The target was ribosomal RNA small subunit methyltransferase D from Gammaproteobacteria, an enzyme that methylates 16S ribosomal RNA. The binding site centered on a loop with exposed proline and leucine side chains, bordered by several arginines.

Target sequence: MSRRPRGRRNPPARRRPPGVESTLRIIGGDWRGRRLPVTVADGLRPTPERVRETLFNWLAPRILGARCLDLFAGTGALGIEALSRGAAHVQFVDSDRQAIASIRDTLSTLDATDRATLTLGDALRVSIAAPAPELVFIDPPFARHLHGEALDAIFAMLAPHARVYLEYPAAEAAAIQSLLAGRARVLREKRAGQVGYCLAQPARDGEDNGRP

The starting design, a helical minibinder of 93 residues: SKEELIKKLLDLFFEKAKKNFNLSEEELEEIKNLFKEFLEEVDEETVDDFLYGLSRNKREGLKAIGVFEDVEVVKDNESFKKAYKILKSKVKR

Modelled complex:
């Protein structure tokens, strides 16, 4: 009975273990249109293409030569897109060894390992590579509710005029806004299905957020 | 203010245009006016982003204005498209 073409591809109805086929499409920049194999860890999902496209449209004026931090790198989709668009350097942080290995393989394929730092470790305790990052991507596992702690961990280490991207469940947008109040000014905000996301400017020490 | 940011960005853009493109004084004035029209249509945060990106950009030739490539507000703006066409035809080489 298993004469279906899908039977030839192994029981495709079962979920694949982490590390099986997925592809990352690079949307813009020098690697536009490249499709790269990536390892999808259990419970890890890349930022949707629509969200990445919008984010990098927001960042287009600032991305050239920028130093970036992909704090919960996952597949590395955000950091890799940043490199394609002309970022000078991306530090990728993830606690999952398989995620870091997959990012390393992708960077090797792109001949871009000299523009990246791969850090296997806890995002909340990471050593940030110098010089300080100008763009930070914060897309933690949603079930862990780590946005506040991530902001606490990195705000003191950012370059002047840095921008911070946050990705979160759309249903939690009000909580994210409350979390950012007094800490950062929201410059852009959008929703794509169940995913909310924003770009924020951290407040300077002792300043009211969002008021010059 | 947005007006102050536009003035700073125009000054920096004009400096880079003179350095990287073979433009007559008339062409420089036309490009400055077209770019000003474009900047008045975008929000203050976008103007600030352009100023930051342009001030950091050390690339030469057409890439001296590469911070405007692939930016959504630029793609459909007629004033910018006209200015870009002039600049592209006048790159110093």
């Amino acid at each position: 009975m298993s004469r279906r073409p899908r039977g030839r591809r192994n029981p495709p109805a079962r979920r694949r273990p982490p590390g099986v086929e997925s592809t990352l499409r690079i949307i813009g920049g020098d690697w536009r249109g490249r499709r790269l194999p990536v390892t999808v860890a259990d419970g890890l999902r890349p930022t949707p293409e629509r969200v990445r496209e919008t984010l990098f449209n927001w960042l287009a004026p600032r991305i050239l030569g920028a130093r970036c931090l992909d704090l919960f790198a996952g597949t590395g989709a955000l950091g890799i897109e940043a490199l394609s668009r002309g970022a000078a350097h991306v530090q990728f942080v993830d606690s999952d060894r398989q995620a870091i290995a997959s990012i390393r393989d992708t960077l090797s394929t792109l001949d871009a390992t000299d523009r990246a730092t791969l850090t296997l470790g806890d995002a909340l305790r990471v050593s940030i590579a110098a010089p300080a990052p100008e763009l930070v991507f914060i897309d933690p596992p949603f079930a862990r509710h780590l946005h506040g702690e991530a902001l606490d961990a990195i705000f003191a280490m950012l370059a002047p005029h840095a921008r911070v991207y946050l990705e979160y469940p759309a249903a939690e947008a009000a909580a994210i806004q409350s979390l950012l109040a007094g800490r950062a000014r929201v410059l852009r905000e959008k929703r794509a299905g169940q995913v909310g996301y924003c770009l924020a400017q951290p407040a300077r020490d002792g300043e009211d957020n969002g008021r010059p | 203010s947005k007006e102050e940011l536009i003035k700073k960005l125009l000054d920096l853009f004009f400096e880079k245009a003179k350095k990287n493109f073979n433009l007559s004084e008339e062409e420089l004035e036309e490009i400055k006016n077209l770019f000003k029209e474009f900047l008045e249509e975008v929000d203050e945060e976008t103007v600030d982003d352009f100023l930051y990106g342009l001030s950091r950009n050390k690339r030469e030739g057409l890439k001296a204005i590469g911070v405007f490539e692939d930016v959504e507000v630029v793609k459909d703006n007629e004033s910018f498209k006209k200015a870009y066409k002039i600049l592209k035809s006048k790159v110093k080489r």

All structures and outcomes described here are computed predictions that have not been checked by experiment. Each variant was made from the best design up to that point, called the current lead.

## Variant 1: I6M, E29N, E60Q, D70N

Binder D70, in helix 4, grazed target N57 and A60, while the binder's I6, E29 and E60 made no lasting contact with the target. With I6M, E29N, E60Q and D70N, the variant scored above the starting design and became the current lead.

N70 touched the same residues just as lightly, and the others stayed clear of the target, so the contacts did not explain the gain.

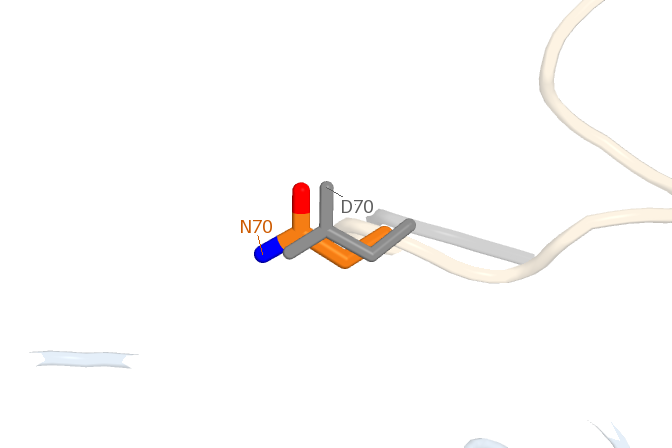
Binder substitution D70N, with the old side chain gray and the new one orange; target residues, blue in close-ups, are too distant to appear here. Dashes in these pictures mark polar contacts in a single prediction; the description keeps to bonds found in a majority of the models.

## Variant 2: N20Q, D49S, R56H, E72Y

In binder helix 3, D49S removed an aspartate that lay against target P61 and R62 and formed salt bridges with R62 and R163. R56H replaced the salt-bridge partner of target E134. E72Y changed a residue that brushed target N57, and N20Q lay off the interface.

Predicted affinity fell sharply, and the binder could no longer be placed reliably. Lost charge pairing was a likely cause, since serine is neutral and histidine mostly so.

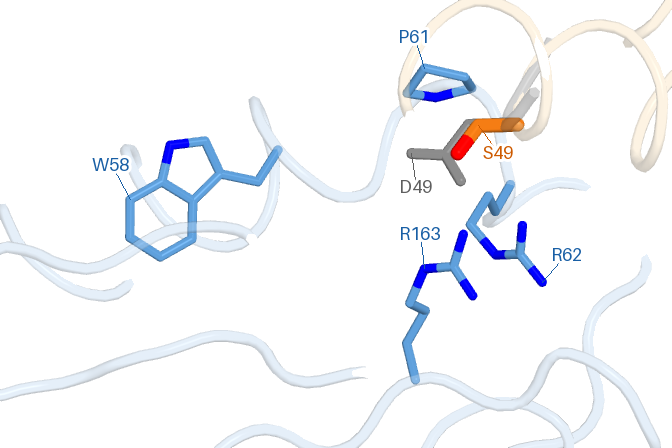
Binder D49S, overlaid on the earlier design's pose, with target W58, P61, R62 and R163.

## Variant 3: D48E, F50D, R56A, E72D

D48E lengthened the binder acid paired with target R163, and F50D put a charge where a ring had rested on target P61. R56A removed the arginine facing target E134, while E72D shortened a side chain near target N57.

This was a far poorer predicted binder, with no dependable pose. The conservative acid swaps seemed less likely culprits than the loss of the ring and the arginine, though none was tested alone.

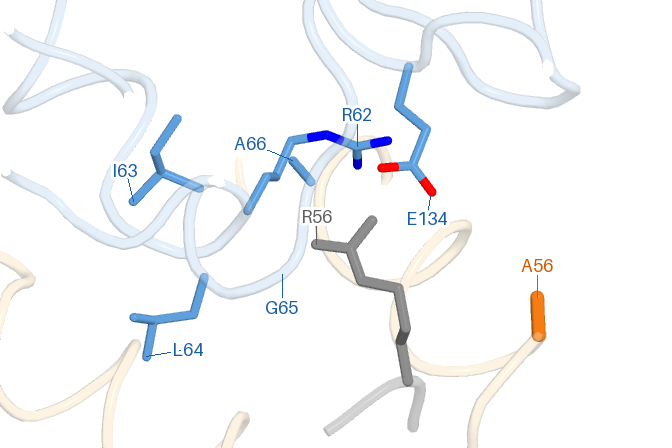
Binder R56A, superimposed on the earlier design's pose, beside target residues R62 through A66 and E134.

## Variant 4: D48Y, F50W, R56A

D48Y, F50W and R56A altered the binder residues that met target R163, P61 and E134, respectively. The variant scored far below the current lead.

Its position on the target was uncertain. Tryptophan kept position 50 aromatic, but may have been too bulky, or simply unable to make up for the missing salt bridges.

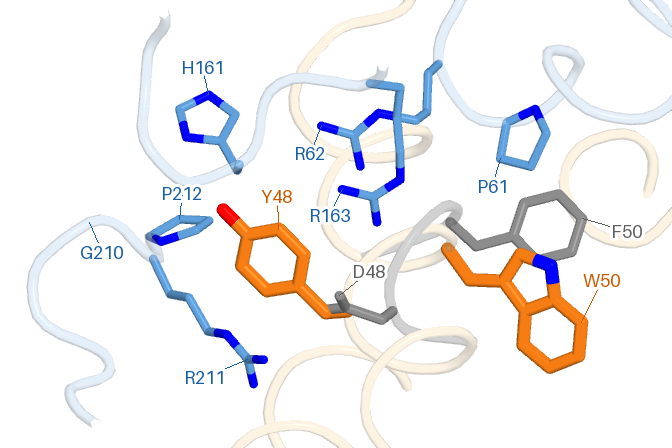
Binder D48Y and F50W among target residues including P61, R62, H161 and R163.

## Variant 5: E45N, D49Y, G66F, V67H

E45N neutralized the binder's partner for target R185, and D49Y did the same opposite target R62 and R163. In helix 4, G66F enlarged a residue that skimmed target L64, and V67H one that skimmed target A60 and P61.

The modelled interface deteriorated badly, leaving no credible pose. Removing acids probably weakened the attraction to the arginines, and the added rings may have crowded the target loop.

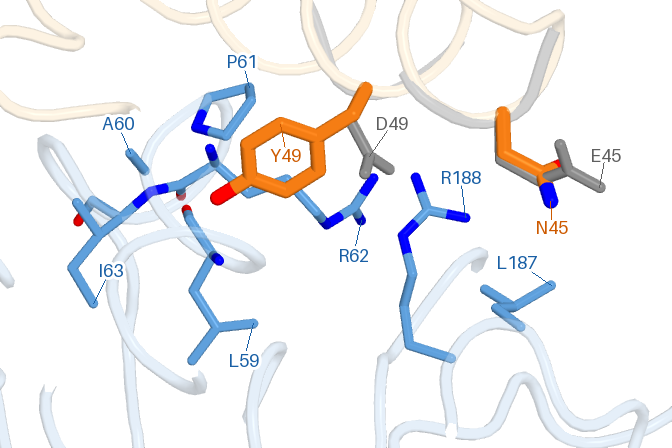
Binder D49Y and E45N, placed on the earlier design's pose, with target L59 through I63, L187 and R188.

## Variant 6: N70H, V71M, F80Y

N70H changed the binder's light contact with target N57 and A60, and V71M lengthened a side chain nestled against target A60 and P61. F80Y, in helix 5, lay outside the interface. The result was inferior by the score.

No trustworthy pose emerged. A compact valine may fit that surface better than methionine, but the other substitutions could also have been responsible.

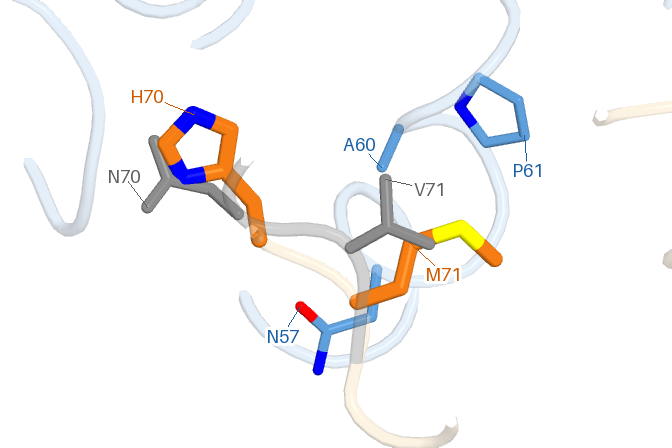
Binder V71M and N70H next to target N57, A60 and P61.

## Variant 7: F14L, N29E, Q60E, V73I

N29E and Q60E restored two original glutamates, alongside F14L and V73I. None of these binder positions had a persistent target contact. Predicted affinity was essentially unchanged, and the current lead stayed.

The new residues did not engage the target either. This hinted that positions 29 and 60 had contributed little to variant 1.

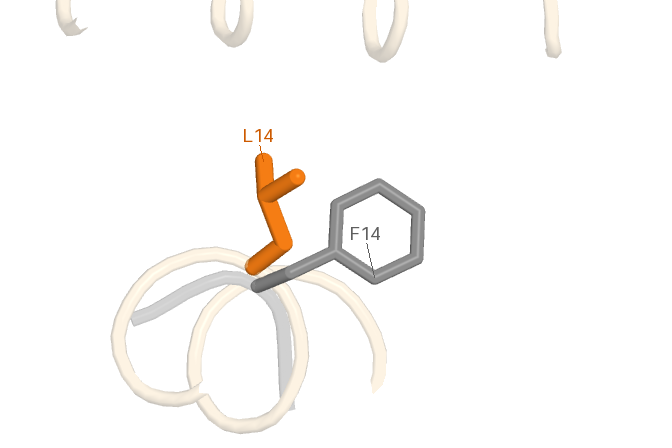
Binder F14L, with no target residue near enough to draw.

## Variant 8: E40N

E40N removed a charge from binder helix 2, at a position with no stable target contact. The variant scored about level with the current lead and was not kept.

Asparagine found no partner either, suggesting that this charge mattered little.

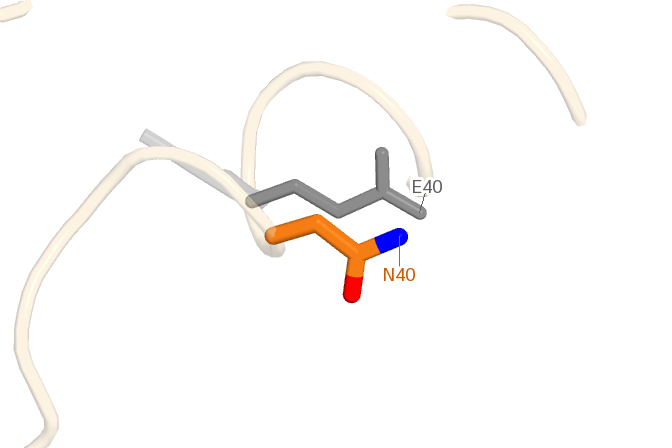
Binder E40N, with the target out of drawing range.

## Variant 9: D43N, E45D, F50L, R56L

D43N neutralized a binder loop residue paired with target R188, and E45D shortened the acid reaching target R185. F50L and R56L placed leucines opposite target P61 and E134. The variant was markedly inferior by the score.

The prediction gave no reliable arrangement. Salt bridges need both charge and reach, so several may have failed together, and leucine may have covered the proline less well than a flat ring.

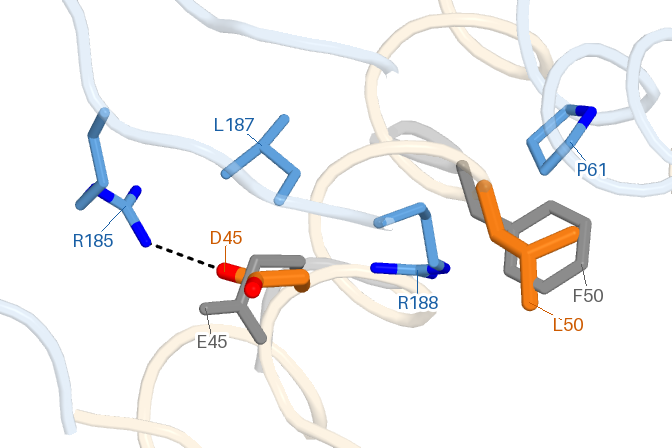
Binder E45D and F50L with target P61, R185, L187 and R188.

## Variant 10: K8E, A64I, E72Y

K8E in helix 1 and A64I in helix 4 changed binder residues with no regular target contact, while E72Y replaced the glutamate that brushed target N57. Predicted affinity rose substantially, making this the current lead.

None of the new side chains held a contact, but their neighbors gained some. Binder N70 settled against target A60 and hydrogen-bonded to the backbone of target R85, and binder V74 met target N57. Helix 4 may have seated better, though no single substitution could be credited. E72Y had also appeared in variant 2, suggesting that the loss there came from its companions.

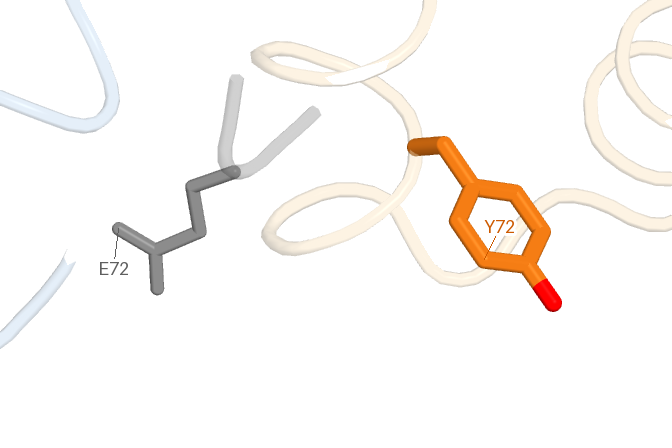
Binder E72Y, with the old binder laid onto the new pose and no target residue close enough to show.

## Variant 11: N70V

N70V replaced the binder asparagine that now touched target A60 and bonded to the target's R85 backbone. This single substitution produced a much poorer predicted binder.

Valine still rested on A60, but its side chain cannot form a hydrogen bond. Binder K63 gained packing and a backbone hydrogen bond with target L64. Meanwhile, binder E45 lost its packing against target R188, binder D48 its salt bridge to target R163, and binder R56 its bond to the target's R62 backbone. The asparagine probably helped hold the whole binder in register.

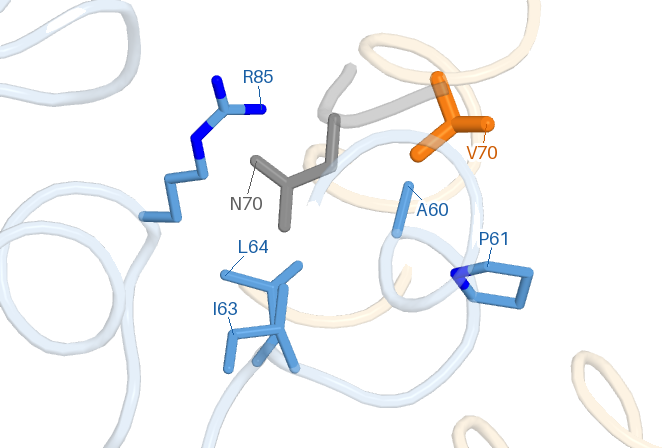
Binder N70V amid target A60, P61, I63, L64 and R85.

## Variant 12: E45R, Y52N, V74H

E45R reversed the charge of a binder residue that paired with target R185 and R188 and lay along L187. Y52N removed a tyrosine that leaned on target R62 and H161 and hydrogen-bonded to E134. V74H changed the contact with target N57.

The variant scored far below the current lead and had no well-defined pose. Repulsion between arginines was a plausible cause, as was the loss of the tyrosine's broad contact.

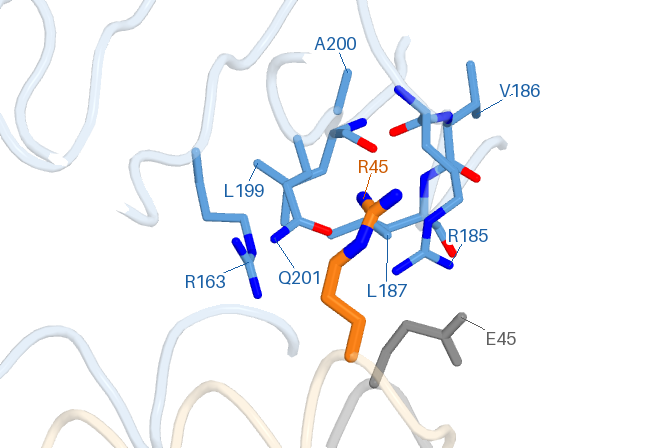
Binder E45R, overlaid on the earlier design's pose, near target residues including R163, R185 and L187.

## Variant 13: F50G

F50G stripped away the binder ring that covered target P61. Predicted affinity fell steeply, and the binder's placement became uncertain.

Unlike the earlier variants at position 50, this one isolated it. Aromatic rings stack well on proline, and glycine both removes that surface and tends to destabilize helices, so either effect could have contributed.

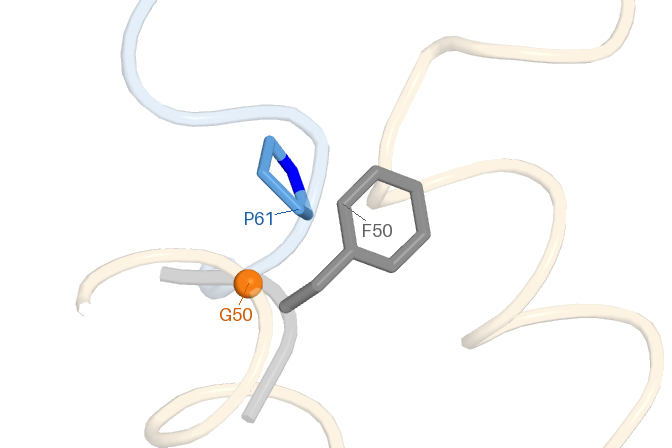
Binder F50G, set on the earlier design's pose, opposite target P61.

## Variant 14: K16M

K16M exchanged a charged side chain for a nonpolar one in binder helix 1, where the lysine had no sustained target contact. The modelled interface improved, and the variant became the current lead.

Methionine also stayed off the target. Elsewhere, binder Y52 and S55 gained contact with target P212, while binder E45 stopped lying against target R188. The benefit was presumably indirect, perhaps through a shift in the binder's own helices.

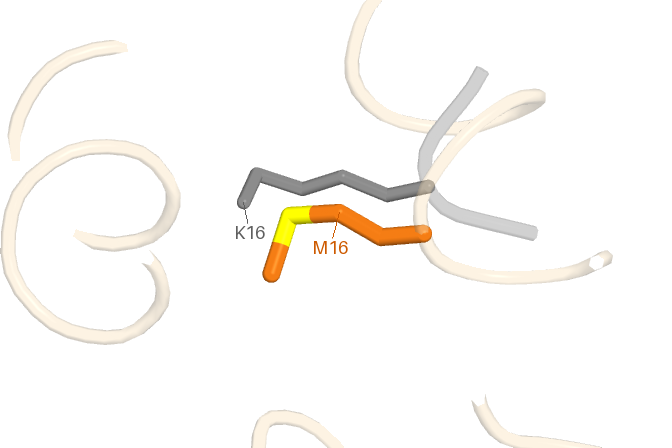
Binder K16M, with no target residue close enough to appear.

## Variant 15: E45R, D49H, Y52F, G53M

E45R and D49H replaced binder acids paired with target R185 and with target R62 and R163, respectively. Y52F removed the hydroxyl bonded to target E134, and G53M added bulk where the binder grazed target P61 and R62.

The variant was greatly inferior by the score, without a convincing pose. Charge repulsion, lost polar bonds and crowding could each have played a part.

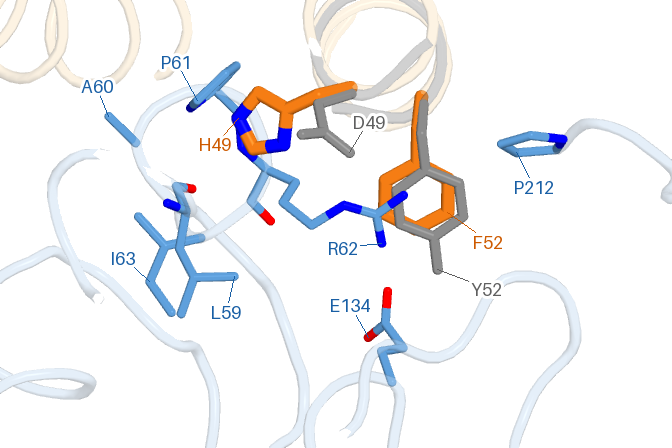
Binder D49H and Y52F, superimposed on the earlier design's pose, with target L59 through I63, E134 and P212.

## The final design and its interface

The best design was variant 14, a far better predicted binder than the start. It carried I6M, K8E, K16M, E29N, E60Q, A64I, D70N and E72Y.

Final sequence: SKEELMKELLDLFFEMAKKNFNLSEEELNEIKNLFKEFLEEVDEETVDDFLYGLSRNKRQGLKIIGVFENVYVVKDNESFKKAYKILKSKVKR

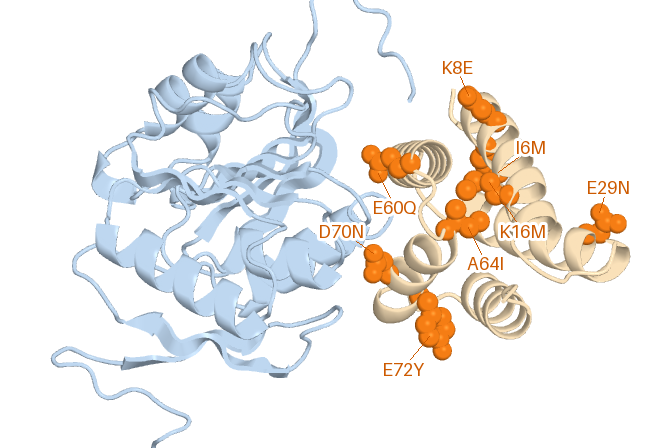
The final complex, with the target pale blue, the binder pale orange and side chains that differ from the start as orange spheres.

The predictions favored an acidic binder edge, with D43, E45, D48 and D49 facing target R188, R185, R163 and R62. They also favored nonpolar cover for target P61, supplied by binder F50, V67 and V71. Target E134 was met by the hydroxyl of binder Y52 and the positive charge of binder R56, while binder N70 offered a hydrogen bond to the target's R85 backbone.

The evidence was most direct for phenylalanine at binder position 50 and asparagine at 70, since the other interface residues changed only in groups. Designs fared poorly when they lost either one, neutralized or reversed the interface acids, replaced R56, or added bulk against the target's proline loop. The predicted gains came from keeping helix 3's contact residues and varying positions at or beyond the rim of the interface.